Q: What are the starting sequences, and how does the binder sit?

The target, a STAS/SEC14 domain-containing protein from Pontibacter korlensis: MLPSETTLSYHLDLARRTIFSGWRSQTESEAYRGGMLQVADLISKNHIEYWLYNASKFTAPDLSDQAWTLEVLGPLLAETELKKIAVLVPEDVFLQAVAEGVRSKAENIFYGKIIMENFLDQQSAEDWLLSGS

The starting design, a 71-residue minibinder: GLSPSTRELLGYLTFFFGEEFAAEYLDRIEEFFEKWRSVRASEDEEERRRFQEEFLSFFREIIAEYKRRQQ

Backbone model:
Amino acid sequence: MLPSETTLSYHLDLARRTIFSGWRSQTESEAYRGGMLQVADLISKNHIEYWLYNASKFTAPDLSDQAWTLEVLGPLLAETELKKIAVLVPEDVFLQAVAEGVRSKAENIFYGKIIMENFLDQQSAEDWLLSGS
Amino acid sequence: GLSPSTRELLGYLTFFFGEEFAAEYLDRIEEFFEKWRSVRASEDEEERRRFQEEFLSFFREIIAEYKRRQQ
Repeated sequence: MLPSETTLSYHLDLARRTIFSGWRSQTESEAYRGGMLQVADLISKNHIEYWLYNASKFTAPDLSDQAWTLEVLGPLLAETELKKIAVLVPEDVFLQAVAEGVRSKAENIFYGKIIMENFLDQQSAEDWLLSGS
Repeated sequence: GLSPSTRELLGYLTFFFGEEFAAEYLDRIEEFFEKWRSVRASEDEEERRRFQEEFLSFFREIIAEYKRRQQ
């Protein structure tokens, strides 16, 4: 059992090819990267097309982890069947700004293969994510 | 000087868009953080949500301007 598995929370809805993920607690860099790689692996192996990422209770990864996310995780996700990512963002305005920056940079990585949107509430995120686009 | 929140956000904006561009928005970002400190204490959830949407709209404006300059 990897340390990242004790902090990562996820649920698979295979009938809808959807993964829901979040964090049980605030995570350090190693646990963050390990958890995100685990999600990418689950997405690939289970042919997941829709990802609701609950970051509402999570502090921003540091700049090193942000660079890793964009430069390593992003390209890995682009090789999967993933189509849409709904990010549930924290109420903290700093963290919301960081999330918007990530979304903007991800557009260059995904080239329209994966559409990413940020949301303030769960219902809006789910409605958008599962609208059948 | 700059508030701790503004300094940290400036680091992220510099990473995303470059130092010169990020610096242009410093005063406006500080104004938003000052206002947010007041609004976050509000018991009116709709007021907090509206401010968050306004702040996100502001950041989307920053991103749009960056993209316009890249053209």

A: The binder has three helices, and its position on the target is uncertain, so no starting contacts can be trusted. All structures and outcomes here are computed predictions, plausible but untested by experiment.

Q: What does Glu8Asp do in the binder's first helix?

A: Glu8 has no known partner, and the variant ranks about the same. Aspartate keeps the charge on a shorter side chain, and the pose stays unresolved. The starting sequence remains the working design.

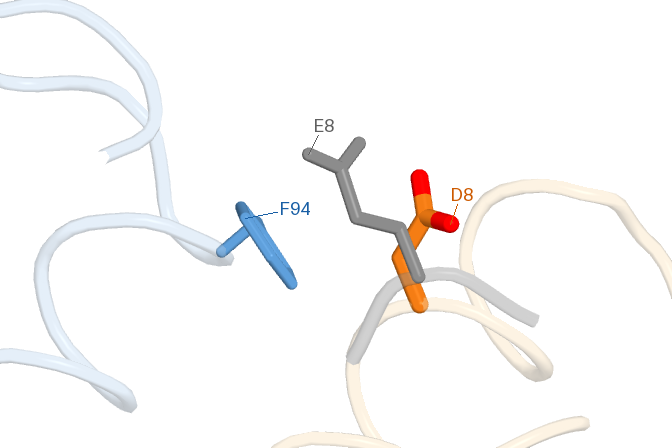
Binder mutation Glu8Asp near target Phe94, with the old side chain gray, the new one orange and target residues blue. In every panel, a dashed line is a polar contact in that particular model; only those that persist from model to model count as bonds in the text.

Q: How about Leu56Ile + Ile63Arg in the third helix?

A: Neither original residue has an established contact. The pair ranks worse and is dropped. Isoleucine branches closer to the backbone and arginine adds charge, but without a dependable pose the decline has no clear explanation.

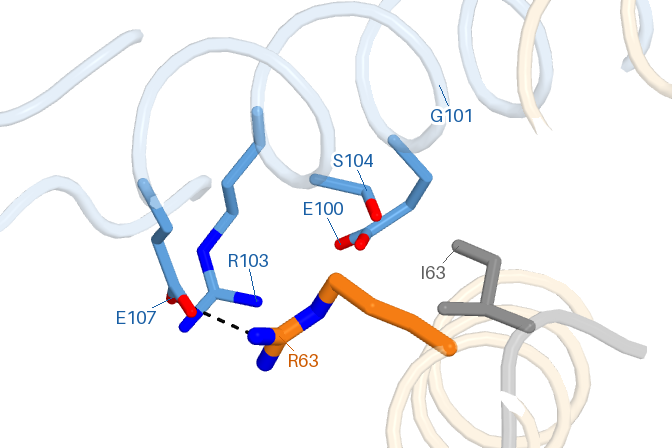
Binder Ile63Arg with target Glu100, Arg103, Ser104 and Glu107.

Q: And Phe16Gln + Glu53Asp?

A: These sit in the first and third helices, with partners unknown. Predicted binding is weaker, so neither is kept. The binder is still unplaced; losing a large hydrophobic ring may matter, though that is a guess.

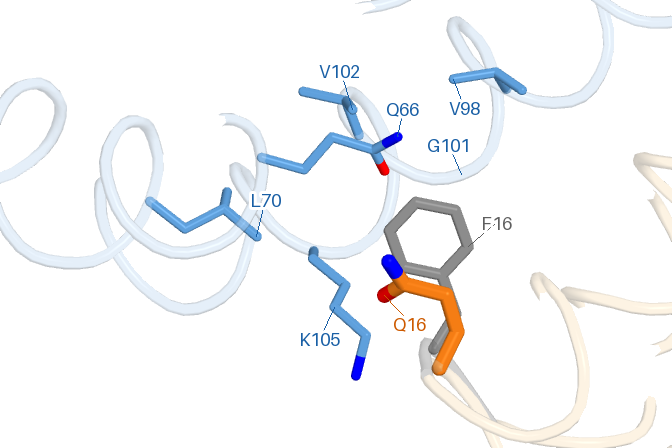
Binder Phe16Gln with target Leu70, Val98, Val102 and Lys105.

Q: What comes of Tyr12Phe + Trp36His?

A: No contacts can be assigned to Tyr12 in the first helix or Trp36 in the second. This variant ranks worse and is set aside. It removes a hydroxyl and shrinks a ring, but its uncertain placement leaves the cause open.

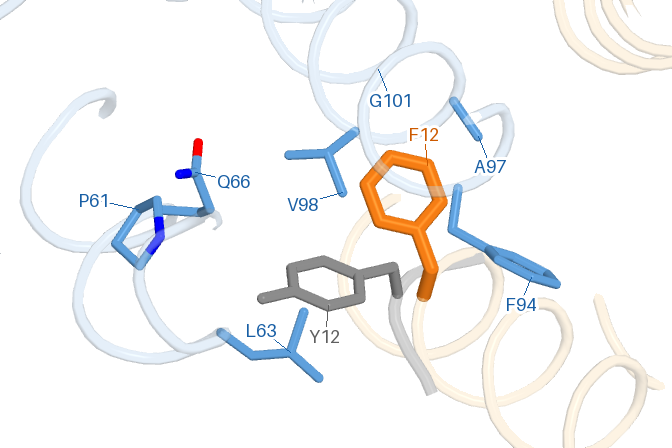
Binder Tyr12Phe with target Pro61, Leu63, Phe94 and Val98.

Q: What about Phe15Ser + Arg60Val?

A: Phe15, in the first helix, and Arg60, in the third, also lack known partners. The ranking is worse, leaving the working design unchanged. A ring and a positive charge go together, and no reliable pose shows which matters.

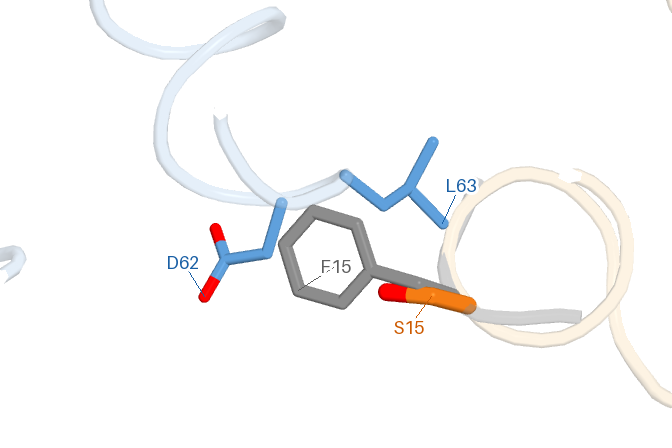
Binder Phe15Ser near target Asp62 and Leu63, with the old binder laid onto the new pose.

Q: And Phe15Tyr alone?

A: Starting from the same unplaced phenylalanine, this ranks better and becomes the working design. The binder now has a credible pose, with Tyr15 lying against target Leu63, Ala67, Leu70 and Lys105 and hydrogen bonding to Glu71. A hydrophobic ring with a polar tip probably suits a greasy patch bordered by charges.

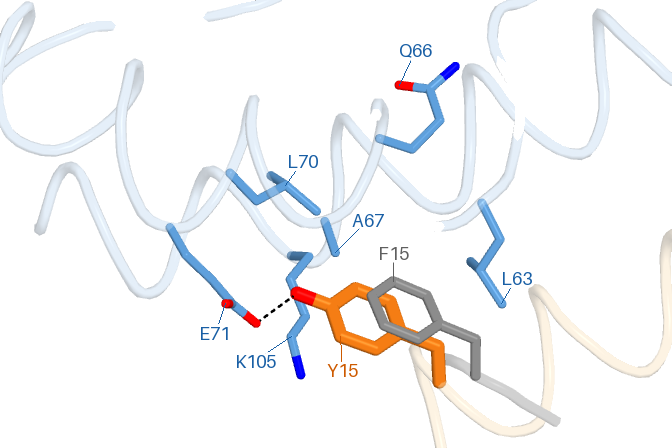
Binder Phe15Tyr with target Leu63, Ala67, Leu70, Glu71 and Lys105.

Q: What happens with Tyr12Gln + Tyr15Asp?

A: Tyr15 makes the contacts just described. Binder Tyr12 rests on target Leu63, Gln66, Phe94 and Val98, and hydrogen bonds to the backbone of Pro61 and Leu63. Predicted binding is weaker, and both tyrosines stay. The variant loses its defined pose, plausibly because smaller polar side chains cover this largely hydrophobic surface poorly.

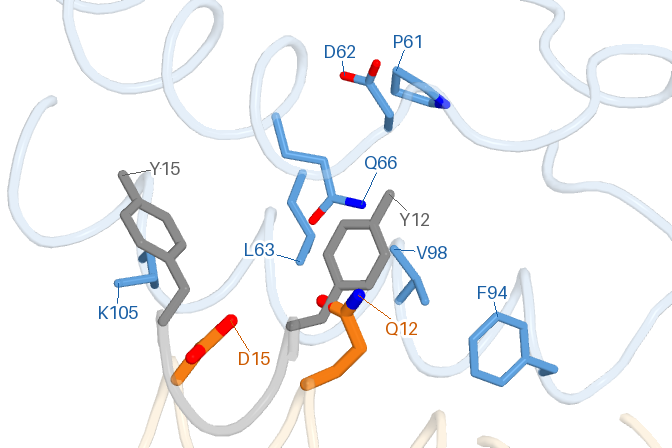
Binder Tyr12Gln + Tyr15Asp with target Leu63, Gln66, Phe94, Val98 and Lys105.

Q: How does Leu56His + Phe59Val fare in the third helix?

A: Binder Leu56 only grazes target Gln96, Glu100 and Leu120, while Phe59 leans on Ala97 and Glu100. The variant ranks worse and is discarded. Its placement becomes uncertain. Valine may be too short to reach the small Ala97, though the histidine could also be responsible.

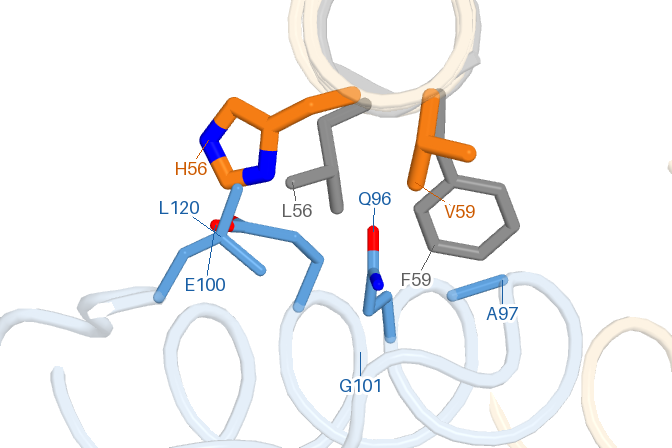
Binder Leu56His + Phe59Val with target Gln96, Ala97, Glu100 and Leu120.

Q: What about Tyr12Trp + Phe33Met?

A: Tyr12 has its packing and backbone hydrogen bonds, and binder Phe33, in the second helix, touches target Phe94. Predicted binding is far stronger, and both mutations enter the working design.

Trp12 gives up those hydrogen bonds but spreads across target Pro61, Asp62, Leu63, Gln66, Phe94 and Val98. Met33 reaches Val93 as well as Phe94. Binder Leu2 also settles on Phe94 and Leu95, its backbone hydrogen bonding to Asp92, while binder Glu8 leaves Phe94. A broader ring and a flexible methionine probably enclose the hydrophobic surface better, but their shares cannot be separated.

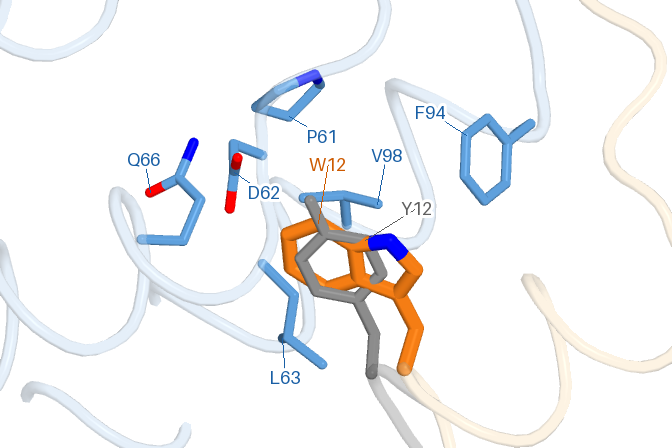
Binder Tyr12Trp with target Pro61, Asp62, Leu63, Gln66, Phe94 and Val98.

Q: And Gly11Ala + Glu31Arg?

A: Binder Gly11, in the first helix, brushes target Leu63; Glu31, in the second, has no lasting target contact. The pair ranks better and is carried forward.

Ala11 still only brushes Leu63, and Arg31 finds no steady partner. Elsewhere, binder Leu56 packs against target Leu120, and Tyr15 loses its hydrogen bond to Glu71, so that bond appears dispensable. The contacts explain little here. Alanine may steady the helix, or arginine may complement the target's acidic surface from a distance.

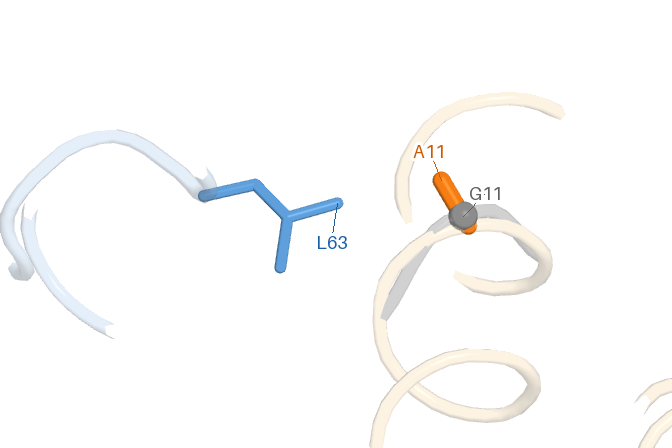
Binder Gly11Ala beside target Leu63.

Q: What does Gly1Ser do at the binder's N-terminus?

A: Gly1 makes only glancing contact with target Asp92. Predicted binding is essentially unchanged, and glycine stays. Serine makes no persistent contact, suggesting this tip contributes little.

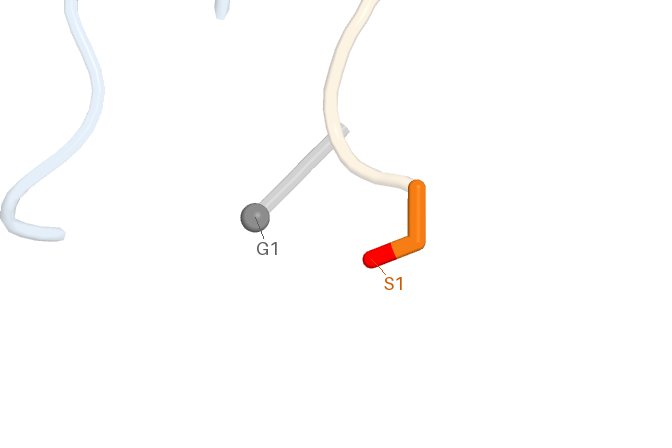
Binder Gly1Ser, with the old binder laid onto the new pose and no target residue close enough to draw.

Q: How about Phe55Thr + Arg60Ala?

A: In the binder's third helix, Phe55 covers target Val93 and Ala97. Arg60 lies against Glu100 and forms salt bridges with it and Glu117, despite the nearby positive Arg103. This ranks far worse and is not kept.

Thr55 touches only Val93, and Ala60 loses touch with the target. Binder Gln52 and Leu56 lose packing on Gln96 and Glu100, respectively. Although Tyr15 regains its bond to Glu71 and Phe59 reaches Val93, these probably cannot offset the lost hydrophobic cover and charge pairing.

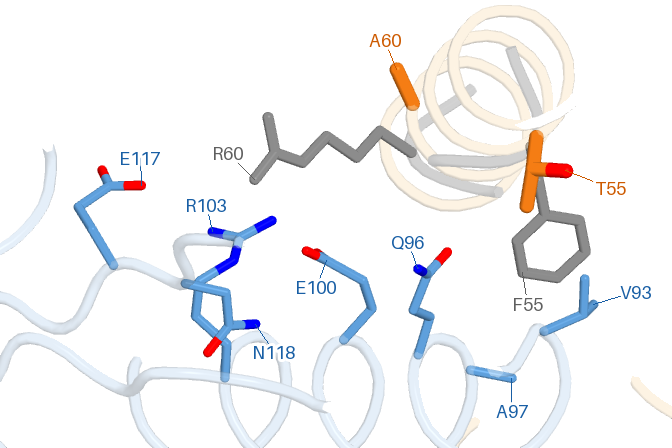
Binder Phe55Thr + Arg60Ala with target Val93, Ala97, Glu100, Arg103 and Glu117.

Q: What follows from Met33Phe + Phe55Pro?

A: Binder Met33 sits on target Val93 and Phe94, and Phe55 on Val93 and Ala97. Predicted binding is much weaker, so the working design stands.

Phe33 keeps the same partners, while Pro55 trades Ala97 for Gln96. Binder Trp12, Tyr15 and Phe16 slip off Asp62, Leu70 and Val98, respectively. New contacts appear, including a salt bridge from binder Arg40 to target Glu91. Proline lacks the backbone NH a helix needs and may distort the fit, though Phe33 could contribute.

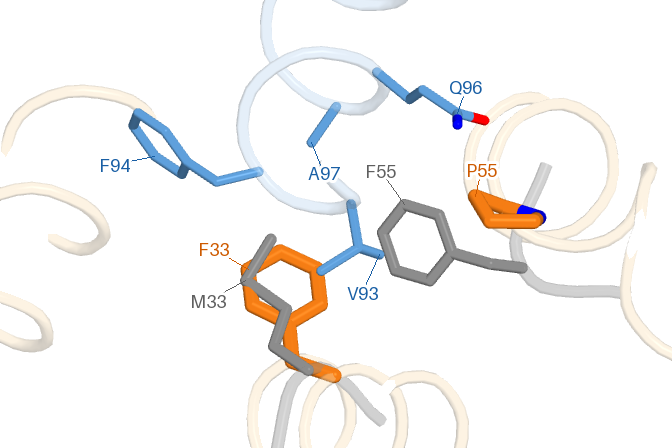
Binder Met33Phe + Phe55Pro with target Val93, Phe94, Gln96 and Ala97.

Q: And Tyr15Glu + Lys67Arg?

A: Binder Tyr15 lies on target Leu63, Ala67, Leu70 and Lys105, while Lys67, in the binder's third helix, forms a salt bridge with target Glu107. The ranking is far worse, and both mutations are dropped. No trustworthy pose remains. Since arginine preserves the charge, the likelier cause is glutamate replacing a ring on a hydrophobic patch near the acidic Glu71.

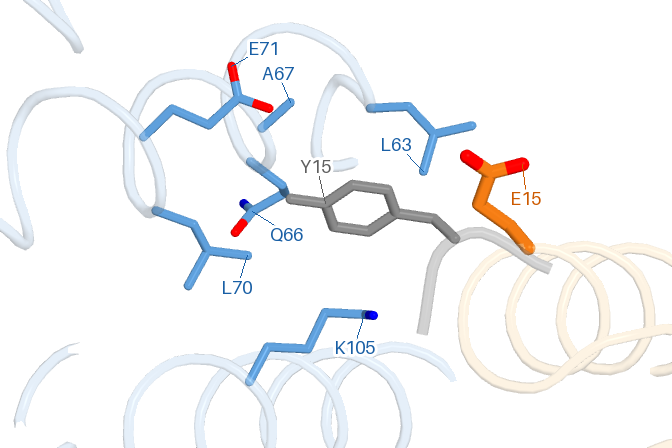
Binder Tyr15Glu with target Leu63, Ala67, Leu70, Glu71 and Lys105.

Q: What about Phe55Lys + Phe59Tyr?

A: Both binder rings touch target Ala97, with Phe55 also on Val93 and Phe59 on Glu100. Predicted binding is far weaker, and the phenylalanines stay. The binder can no longer be placed reliably. A charge and a hydroxyl may be costly to bury against this hydrophobic stretch, though neither is tested alone.

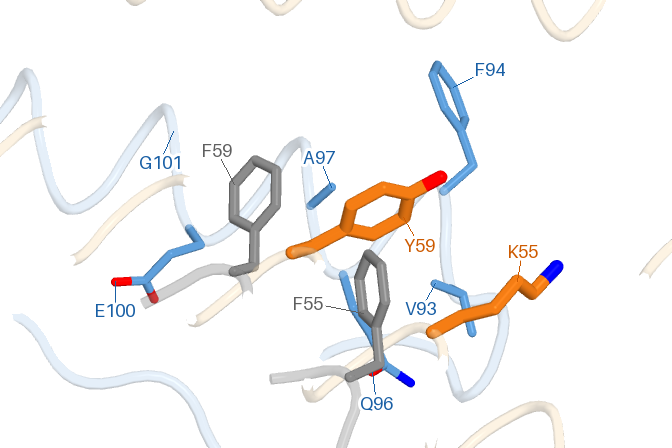
Binder Phe55Lys + Phe59Tyr with target Val93, Ala97, Glu100 and Gly101.

Q: How does Met33Phe + Lys67Glu turn out?

A: Binder Met33 contacts target Val93 and Phe94, and Lys67 pairs with Glu107. The variant ranks far worse and is left behind.

Here Phe33 has no steady target contact. Glu67 hydrogen bonds to target Ser104 but brings its negative charge close to Glu107. Binder Pro4 and Trp36 lose Phe94 and Asp92, Glu8 returns to Phe94, and Gln52 shifts its hydrogen bond from Gln96 to the Glu91 backbone. Repulsion and poorer packing may both contribute.

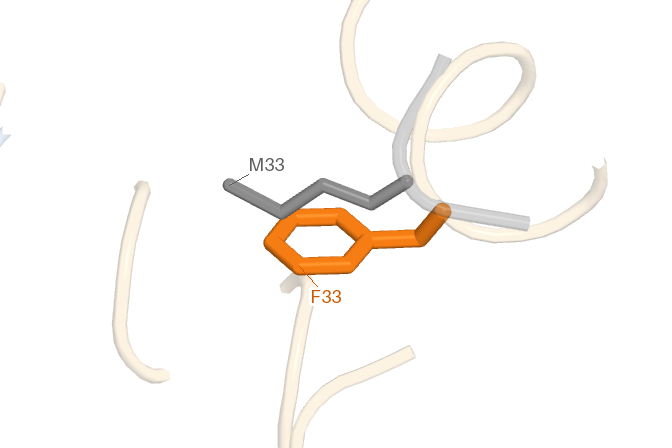
Binder Met33Phe, with the old binder laid onto the new pose and no target residue close enough to draw.

Q: And Leu2Glu + Phe16Ile?

A: Leu2, in the binder's opening loop, rests on target Phe94 and Leu95. Phe16 spans Val98, Gly101, Val102 and Lys105. Predicted binding is much weaker, so neither mutation is adopted.

Glu2 merely skims target Thr59, Asp92 and Leu95, and Ile16 retains only Gly101. The pose shifts: binder Trp12 leaves Asp62 and Phe94 and gains Val102, and Met33 leaves Val93. Binder Ser3 bonds to Asp92 and Pro4 meets Leu95. The likely problem is lost hydrophobic cover, since glutamate is charged and isoleucine reaches less far than phenylalanine.

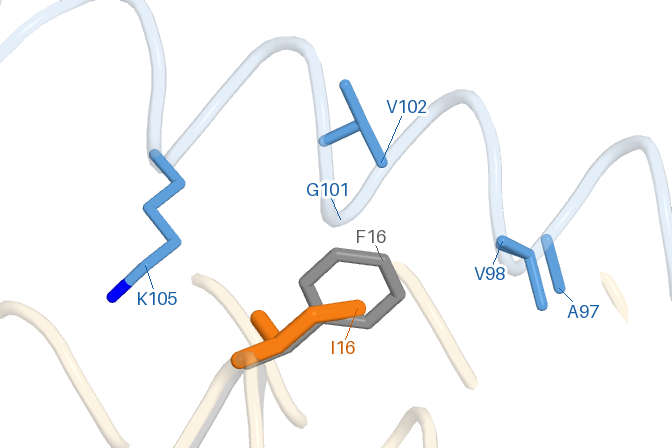
Binder Phe16Ile with target Val98, Gly101, Val102 and Lys105.

Q: Which design comes out best overall?

A: The one carrying Gly11Ala + Tyr12Trp + Phe15Tyr + Glu31Arg + Phe33Met. It ranks far better than the start and has a confidently predicted interface.

Its sequence: GLSPSTRELLAWLTYFFGEEFAAEYLDRIERFMEKWRSVRASEDEEERRRFQEEFLSFFREIIAEYKRRQQ

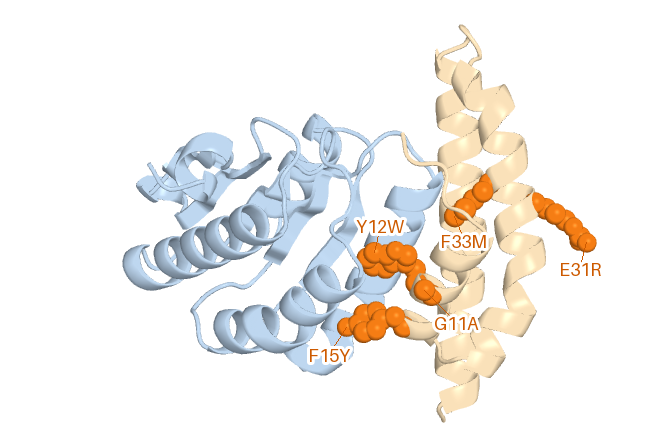
The final complex, with the target pale blue, the binder pale orange and side chains that differ from the start as orange spheres.

Q: What does this target want from a binder?

A: The predictions favor broad hydrophobic cover of the target helix running from Val93 to Glu107 and the neighboring patch around Leu63 and Leu70. On the binder's first helix, that means large aromatics: Trp12 across Leu63, Phe94 and Val98, Tyr15 on Leu63 and Leu70, and Phe16 over Gly101 and Val102. Binder Leu2 and Met33 supply aliphatic packing around Phe94, while Phe55 and Phe59 cover Ala97.

At the acidic rim, the predictions favor positive side chains: binder Arg60 facing Glu100 and Glu117, and Lys67 facing Glu107. Binder Arg49 also pairs with Asp121, though it is never varied.

They disfavor smaller or charged replacements for the interface rings, proline within the third helix, and negative charge facing Glu107. Only Phe15Tyr shows a benefit in isolation, so most of these preferences are inferred from paired mutations and their contacts.